# A minibinder against the ribonuclease VapC

The starting design is a 63-residue minibinder that lays a two-stranded hairpin across helices and loops of the bacterial ribonuclease VapC. The structures and binding effects described here, however plausible, are predictions rather than measurements.

Target sequence: MDIFFDTTVLVAASEQSHPHHTQARRALLRVAAGQDKGFMSLHSSAEVYAALTRLPVQPRIHPVEAAHIVTDNILPYFEIVSLGKEDYLEALNTMRSGGWIGAKIYDALLLCCAARCAVERIYTFNLGDFRQLASAGLEEKICAP

Starting binder: MEPKYPLSLRAPSGAVFIPFITPGTAERVVAALAREFDVSLDPESELPPELRRRVEEALRRAQ

Computed backbone of the complex, before any changes:
């Protein structure tokens, strides 16, 4: 199956104490094994690193561990999609038309990216935000892994 | 070509590493990761029984 992964699923798969770790890990392993074709925004690679290194866990996830996860567990297995100027303009237009604020713009950016991928599913744990921002054609694709 | 298995390893931080191994690369891949990171085998790794024993042995030798 062709599946777009948002940042929340990639983080959950990479840290074992996450409440949704098992489902996210299983979804990542299917992509790594070639059973599903995974797509992700290149921007999510930076967000995964940032999220992992700031998790309030003890011991902390070291920068070397987080970098390795991104470069070796994630990037090699996914079809990488870059965000361009037009994705940002579209996301900003969506945000202002809906009157939405704050970090929702990052969800809007990822949805613009996912819309270009012709995927069958969009995996996220931010279901409410993604469904609120998605066009009707995308909304039905949004689910948790 | 040899079959590839996604190996799942866990660090004390909770970080999860998912390198690929083959029967021909298992000890080398495990040793390389264990040299750099303190890791243990995730029980949910789906490996053939003999390959699992080899991975477990390689982890013990490295740590």
């Amino acid at each position: 199956m062709d599946i777009f992964f948002d940042t929340t699923v990639l983080v959950a798969a990479s840290e074992q104490s996450h409440p949704h770790h098992t489902q996210a890990r299983r979804a990542l392993l299917r992509v790594a094994a070639g059973q599903d074709k995974g797509f992700m925004s290149l921007h999510s690679s930076a967000e995964v690193y940032a999220a992992l290194t700031r998790l309030p866990v003890q011991p902390r996830i070291h920068p070397v561990e987080a970098a390795h996860i991104v470069t070796d567990n994630i990037l090699p297995y996914f079809e990488i999609v870059s965000l361009g100027k037009e994705d940002y303009l579209e996301a900003l237009n969506t945000m202002r038309s809906g009157g939405w604020i704050g970090a929702k713009i990052y969800d809007a950016l990822l949805l613009c990216c996912a819309a270009r991928c012709a995927v069958e599913r969009i995996y996220t744990f931010n279901l409410g935000d993604f469904r609120q921002l998605a066009s009707a054609g995308l909304e039905e694709k949004i689910c948790a892994p | 070509m040899e079959p590839k298995y996604p190996l799942s390893l866990r660090a004390p931080s909770g970080a999860v590493f998912i390198p690929f191994i083959t029967p021909g690369t298992a000890e080398r891949v495990v040793a390389a990761l264990a040299r750099e990171f303190d890791v243990s085998l995730d029980p949910e790794s789906e490996l053939p029984p003999e390959l699992r024993r080899r991975v477990e042995e390689a982890l013990r030798r490295a740590q």

The binder's second strand makes backbone hydrogen bonds to target Ser14, Gln16 and Asn73, while the hairpin turn rests on target Pro59 and Ile61. Binder Phe17 and Phe37 cover the target helix bearing Glu65 and His68, and binder Asp42 and Glu44 form salt bridges with target Arg25. Each candidate is made from the incumbent, the best design so far.

## The aromatic patch over target His68

Phe17Gln replaces a second-strand ring that lies against target Glu65, His68 and Ile69. The model suggests that it leaves affinity lower than before, and it is discarded. No reliable bound arrangement emerges, but a polar amide is probably a poor cover for the hydrocarbon of Ile69.

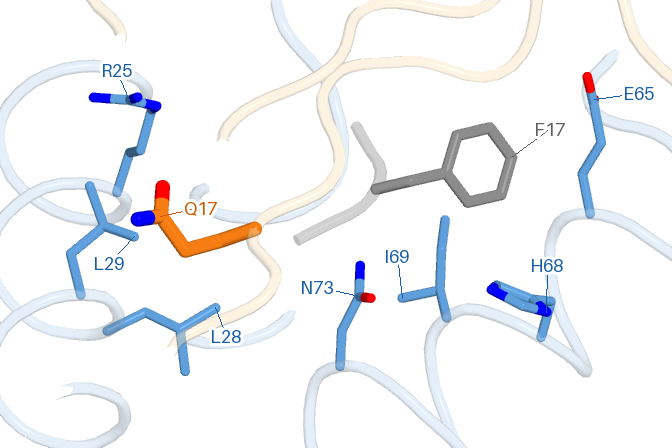
Phe17Gln overlaid on the incumbent's pose, with the old side chain gray, the new one orange, and target residues including Glu65, His68 and Ile69 blue. Each close-up shows one of several predicted models, with close polar atoms joined by dashes; some don't hold up in repeat predictions, and the text doesn't count them.

Phe17Tyr keeps the ring that meets those three target residues and adds a hydroxyl. The prediction is that this weakens binding, so phenylalanine stays. The candidate's placement is uncertain; the site may lack room or a hydrogen-bond partner for a polar tip.

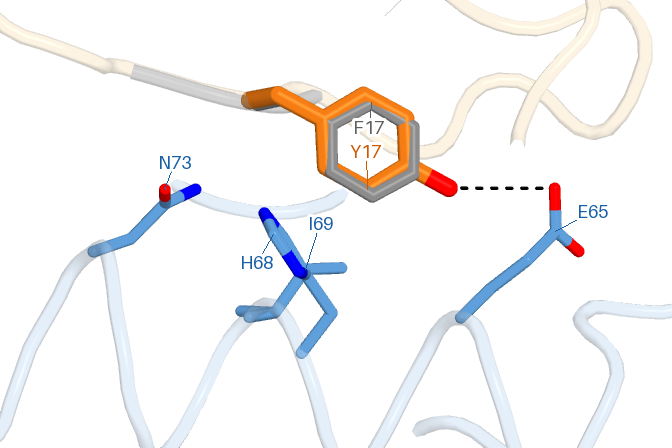
Phe17Tyr beside target Glu65, His68, Ile69 and Asn73.

Phe37Leu shrinks a loop residue that touches target Val64, Glu65 and His68. Built from the starting design, this variant is the weaker predicted binder and is dropped. Its contacts cannot be assigned with confidence, though leucine may fit against His68 less well than a flat ring does.

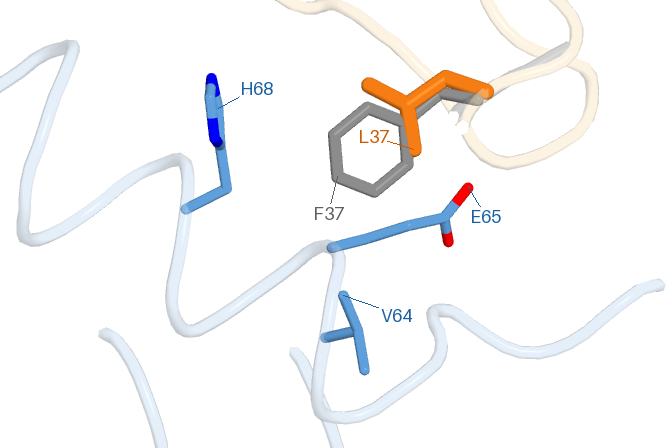
Phe37Leu overlaid on the incumbent's pose, near target Val64, Glu65 and His68.

## The hairpin turn and its neighbours

Ala15Ser+Asp42Tyr alters both a methyl group tucked against target Ile61 and Glu65 and a carboxylate paired with target Arg25. The model suggests lower affinity, and neither mutation is kept. No dependable complex results. Added polarity beside Ile61 or the missing charge could be responsible, and the pair does not separate them.

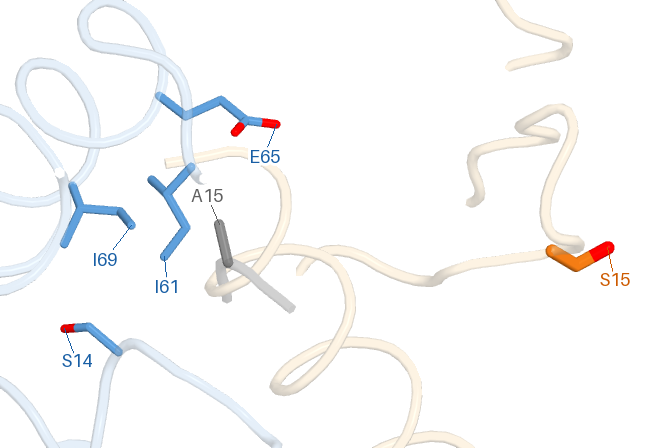
Ala15Ser overlaid on the incumbent's pose, near target Ser14, Ile61, Glu65 and Ile69.

Ser13Glu changes a turn residue that nestles against target Pro59 and Ile61 and hydrogen-bonds to target Glu65. Binding is expected to weaken, so serine remains. The model cannot settle on a placement, plausibly because a longer, negative side chain crowds the turn and repels Glu65.

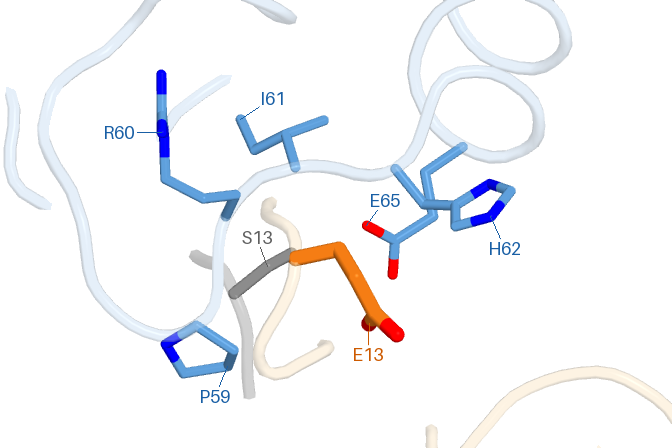
Ser13Glu overlaid on the incumbent's pose, near target Pro59, Ile61 and Glu65.

Ala11His+Ser13Leu+Ser45Tyr replaces the same serine along with binder Ala11 and Ser45, which only graze target Glu65 and Arg25, respectively. This variant is computed to be the weaker binder and is set aside. Its new contacts are unresolved. Leucine cannot reproduce the serine's hydrogen bond, but any of the three larger side chains might interfere.

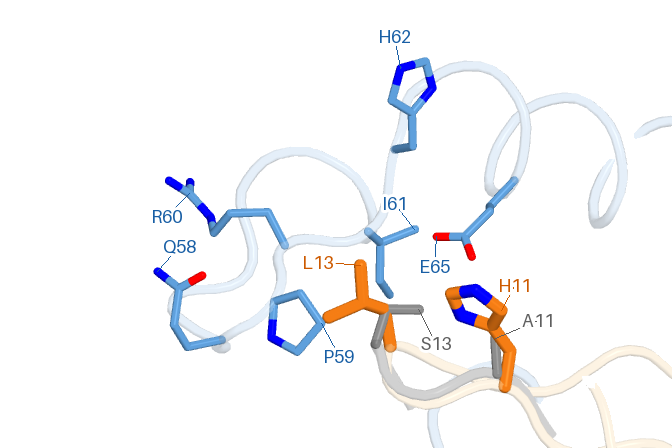
Ser13Leu and Ala11His overlaid on the incumbent's pose, near target Pro59, Ile61 and Glu65.

## Along the hairpin

Ser8Met+Val16Thr+Phe37Thr changes a hydrogen-bond partner of target Arg25, a valine lying on target Ser14, Glu15, Gln16 and His21, and the ring over target Val64, Glu65 and His68. The model suggests that affinity stays about where it was, and the incumbent stands. Binder Met8 leans on target Arg25 and Leu29, binder Thr16 adds hydrogen bonds to the backbone of target Ala13 and Ser14, and binder Thr37 reaches only Glu65. Gains on the strands may offset the loss of the ring.

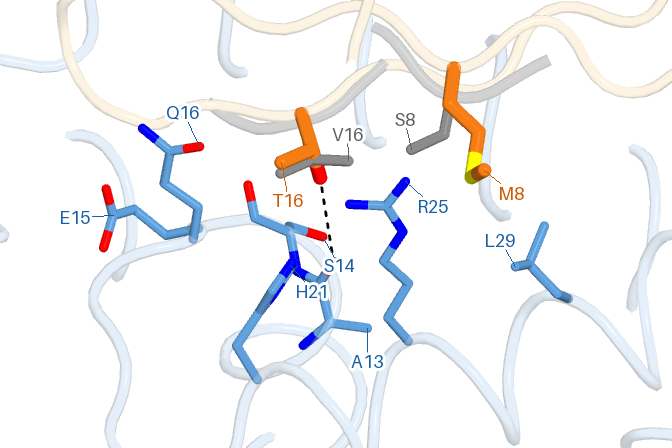
Val16Thr and Ser8Met with target Ala13, Ser14, Arg25 and Leu29.

Arg10Ser shortens a first-strand residue that lies along target Gln16 and hydrogen-bonds to it. Predicted binding is essentially unchanged, and the mutation is not adopted. Serine scarcely reaches Gln16, which implies that the arginine's contacts bring little net benefit.

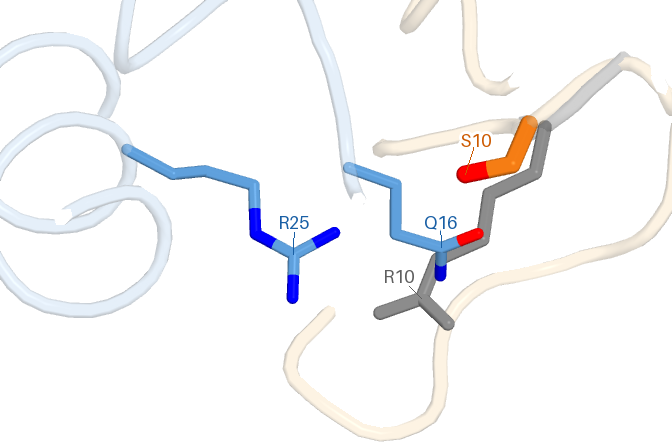
Arg10Ser with target Gln16 and Arg25.

Ser13His puts a ring in the turn, where serine meets target Pro59, Ile61 and Glu65. The variant is modelled as the weaker binder and is discarded. It has no trustworthy bound position, but like the other replacements here it is larger than serine, suggesting that space is tight.

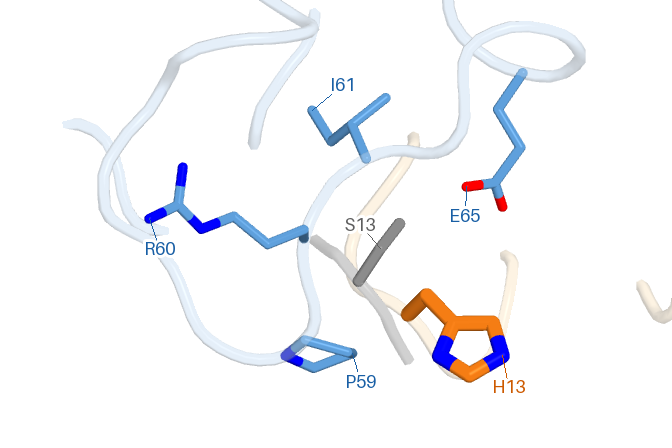
Ser13His beside target Pro59, Arg60, Ile61 and Glu65.

## The flanks at target His68, Gln16 and Arg25

Glu36Arg reverses the charge of a residue in the binder's first helix that just brushes target Val64. The model suggests higher affinity, and this candidate becomes the incumbent. Arg36 hydrogen-bonds to target His68, while the salt bridge from binder Asp42 to target Arg25 drops out. Longer reach probably helps, as may removing a negative charge near target Glu65.

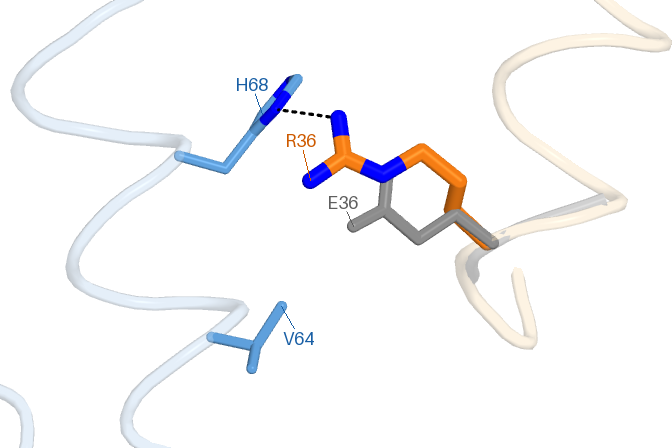
Glu36Arg with target Val64 and His68.

Arg10Val replaces an arginine that, in this incumbent, simply rests against target Gln16. The prediction is stronger binding, and the mutation is carried forward. Valine touches the same residue, so the contacts do not explain the gain. Its beta-branched side chain favors strand geometry and may steady the hairpin.

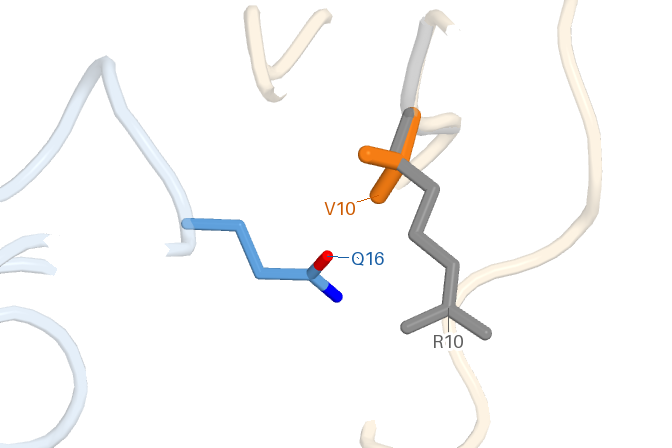
Arg10Val beside target Gln16.

Ser8Thr+Pro19Ser changes the serine bonded to target Arg25 and a second-strand proline with no lasting target contact. This variant is the stronger predicted binder and takes over as incumbent. Thr8 keeps the hydrogen bond and also presses against Arg25, while Ser19 stays clear of the target. Binder Ile18 gains target Leu28, and binder Pro6 loses target Leu29. Both mutations could make the strands more regular, so neither earns sole credit.

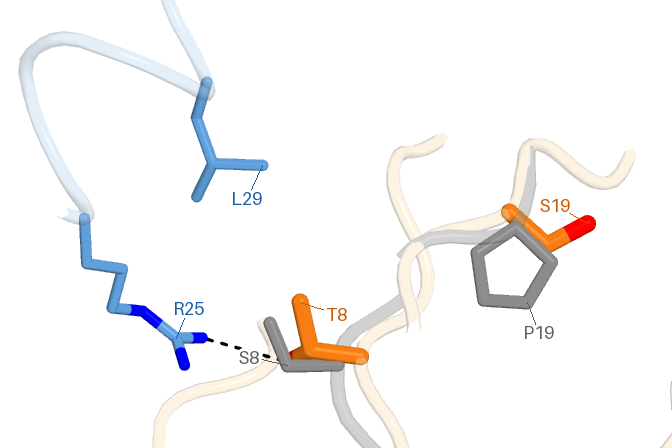
Ser8Thr and Pro19Ser with target Arg25 and Leu29.

## The second strand

Phe17Met+Ile18Asn+Phe37Ile replaces both rings over target Glu65 and His68, plus the isoleucine against target Leu28, Leu29 and Asn73. The model suggests far lower affinity, and the incumbent remains. Met17 and Ile37 retain their predecessors' partners. Asn18 hydrogen-bonds to target Arg25 but loses Leu28 and the backbone bond to Asn73. The salt bridges to Arg25 from binder Asp42 and Glu44, both present in this incumbent, also vanish. Disruption around position 18 is a plausible cause, though the lost rings may contribute.

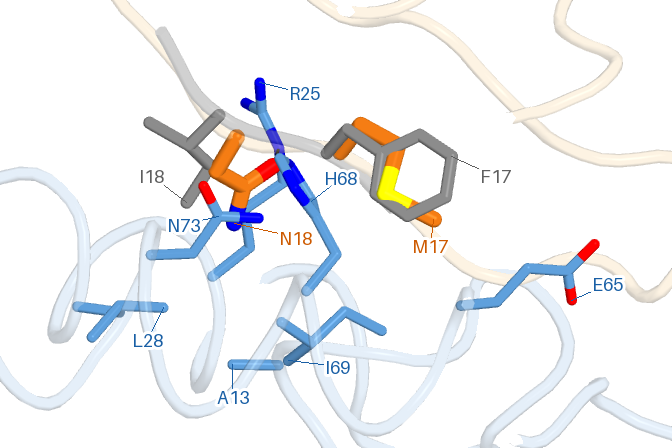
Ile18Asn and Phe17Met with target Arg25, Leu28, His68, Ile69 and Asn73.

Ala15Asn+Val16His+Phe20Lys alters the alanine on target Ile61, the valine beside target Ser14 and His21, and a ring against target Ala32, Ala33 and Tyr77. Binding is predicted to weaken greatly, and all three are dropped. No credible docking remains. Placing polar groups at three nonpolar positions probably spoils the strand's fit, although their shares are unknown.

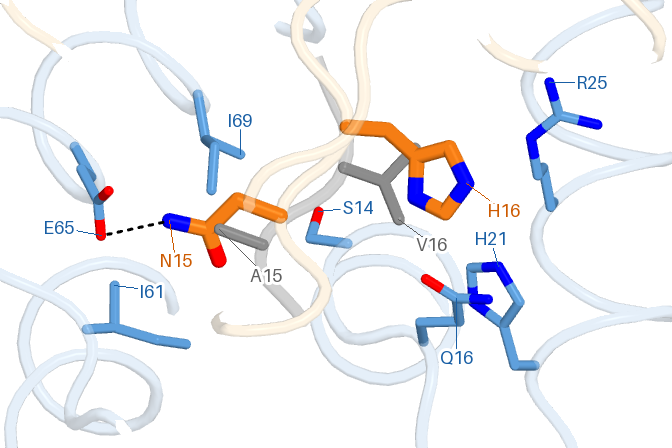
Val16His and Ala15Asn with target Ser14, Gln16, His21 and Ile61.

## The binder's first helix

Ala32Glu adds a charge at a binder position with no persistent target contact. The variant is computed to be neither clearly stronger nor weaker, and is not kept. The glutamate likewise finds no partner and probably faces solvent. A backbone hydrogen bond appears between binder Glu44 and target Arg25, without evident benefit.

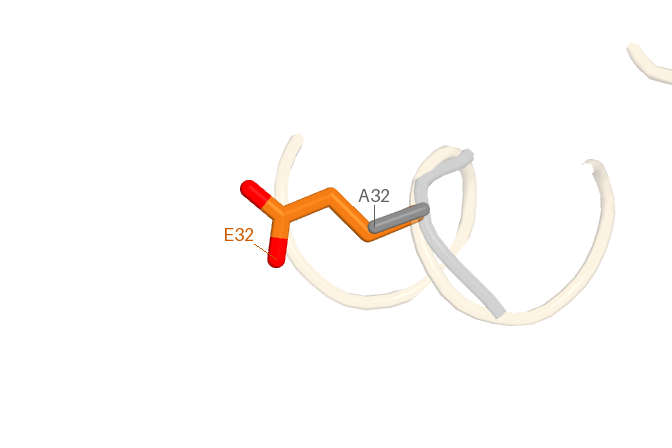
Ala32Glu, with no target residue close enough to be drawn.

Arg28Glu reverses the charge of another helix residue that stands apart from the target. The model suggests that affinity stays about level, so the incumbent holds. Glu28 makes no stable contact either, which likely explains the indifference.

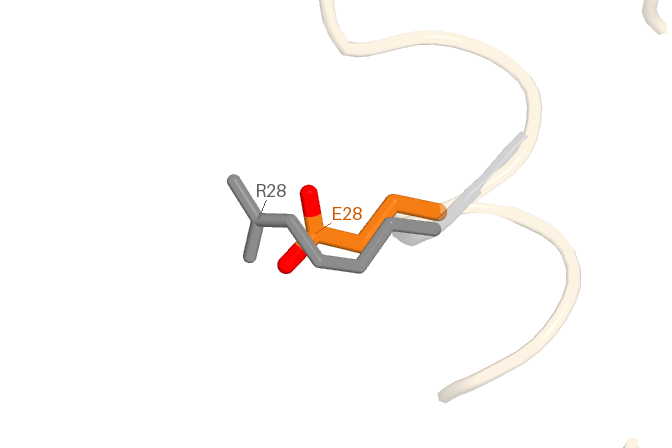
Arg28Glu, with no target residue near enough to show.

## Around target Asn73 and His68

Ile18Tyr enlarges the side chain that meets target Leu28, Leu29 and Asn73. Expected binding is about the same, and isoleucine is retained. Tyrosine preserves those contacts, reaches target Ala13 and Arg25, and hydrogen-bonds to the Ala13 backbone, while binder Thr8 loses its packing against Arg25. The site seems to accept bulk without rewarding it.

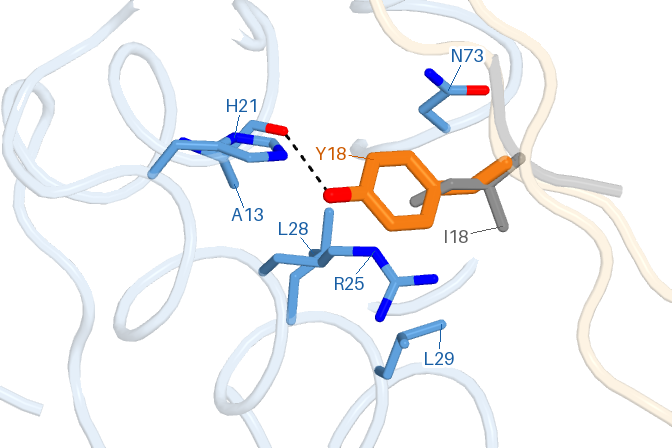
Ile18Tyr among target Ala13, Arg25, Leu28, Leu29 and Asn73.

Phe17Leu swaps the ring on target Glu65, His68 and Ile69 for a branched hydrocarbon. This variant is predicted to bind about as well as the incumbent, which stays. Leucine holds His68 and Ile69, binder Ala15 picks up Glu65, and binder Arg36 loses its bond to His68. Set beside glutamine and tyrosine, tried in an earlier background, this suggests that nonpolar character matters more here than aromaticity.

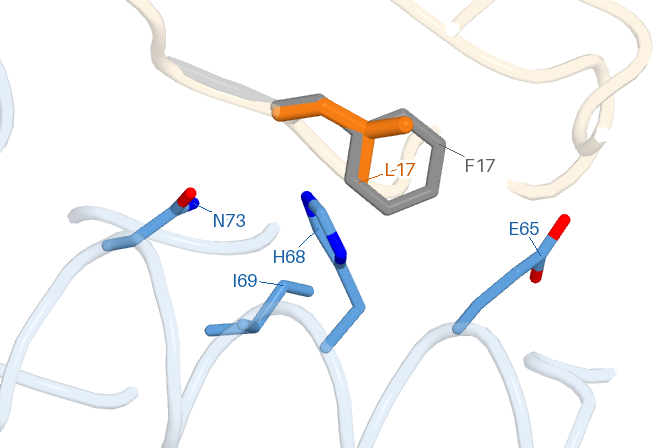
Phe17Leu beside target Glu65, His68, Ile69 and Asn73.

Arg28Glu+Phe37Tyr+Ser40Thr adds a hydroxyl to the ring on target Val64, Glu65 and His68, and changes two residues lacking regular target contact. The model suggests higher affinity, and all three mutations are kept. Tyr37 preserves the packing and hydrogen-bonds to His68 in place of binder Arg36, while Glu28 and Thr40 remain uninvolved. Binder Glu44 gains a hydrogen bond to target Thr22 and further contact with target Arg25. Tyrosine is a plausible contributor, since Arg28Glu alone changes little, but its effect is not separated from that of its companions.

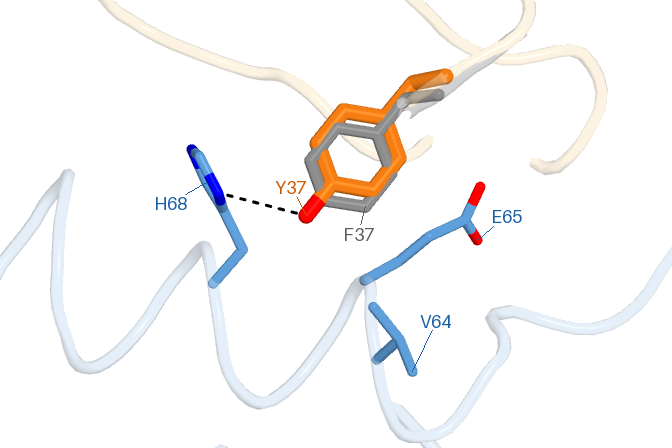
Phe37Tyr with target Val64, Glu65 and His68.

## The interface as a whole

The best design carries Ser8Thr+Arg10Val+Pro19Ser+Arg28Glu+Glu36Arg+Phe37Tyr+Ser40Thr. It is predicted to bind far better than the start, with a confidently modelled interface.

Final binder: MEPKYPLTLVAPSGAVFISFITPGTAEEVVAALARRYDVTLDPESELPPELRRRVEEALRRAQ

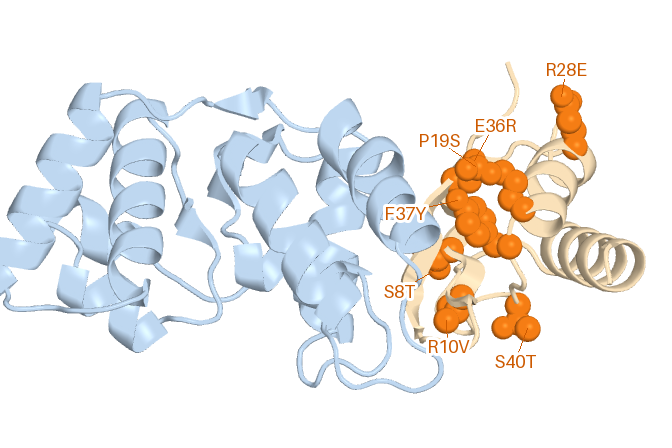
The final complex, with the target pale blue, the binder pale orange, and side chains that differ from the start as orange spheres.

The predictions favor a binder whose second strand hydrogen-bonds through its backbone to target Ser14, Gln16 and Asn73 and presents mostly nonpolar side chains. On the binder, that means a small Ala15, a beta-branched residue at 16, phenylalanine or leucine at 17, isoleucine or tyrosine at 18 against target Leu28 and Leu29, and Phe20 by target Tyr77. The turn does best with a compact Ser13 bonded to target Glu65.

Around this core, the predictions favor strand-forming threonine and valine at binder positions 8 and 10, arginine at 36, an aromatic ring at 37 that can also hydrogen-bond to target His68, and acidic residues at 42 and 44 facing target Arg25. They disfavor bulk at binder position 13, a polar group at 17, and wholesale polar substitution of the second strand. Single changes at binder positions 28 and 32, away from the target, offer little.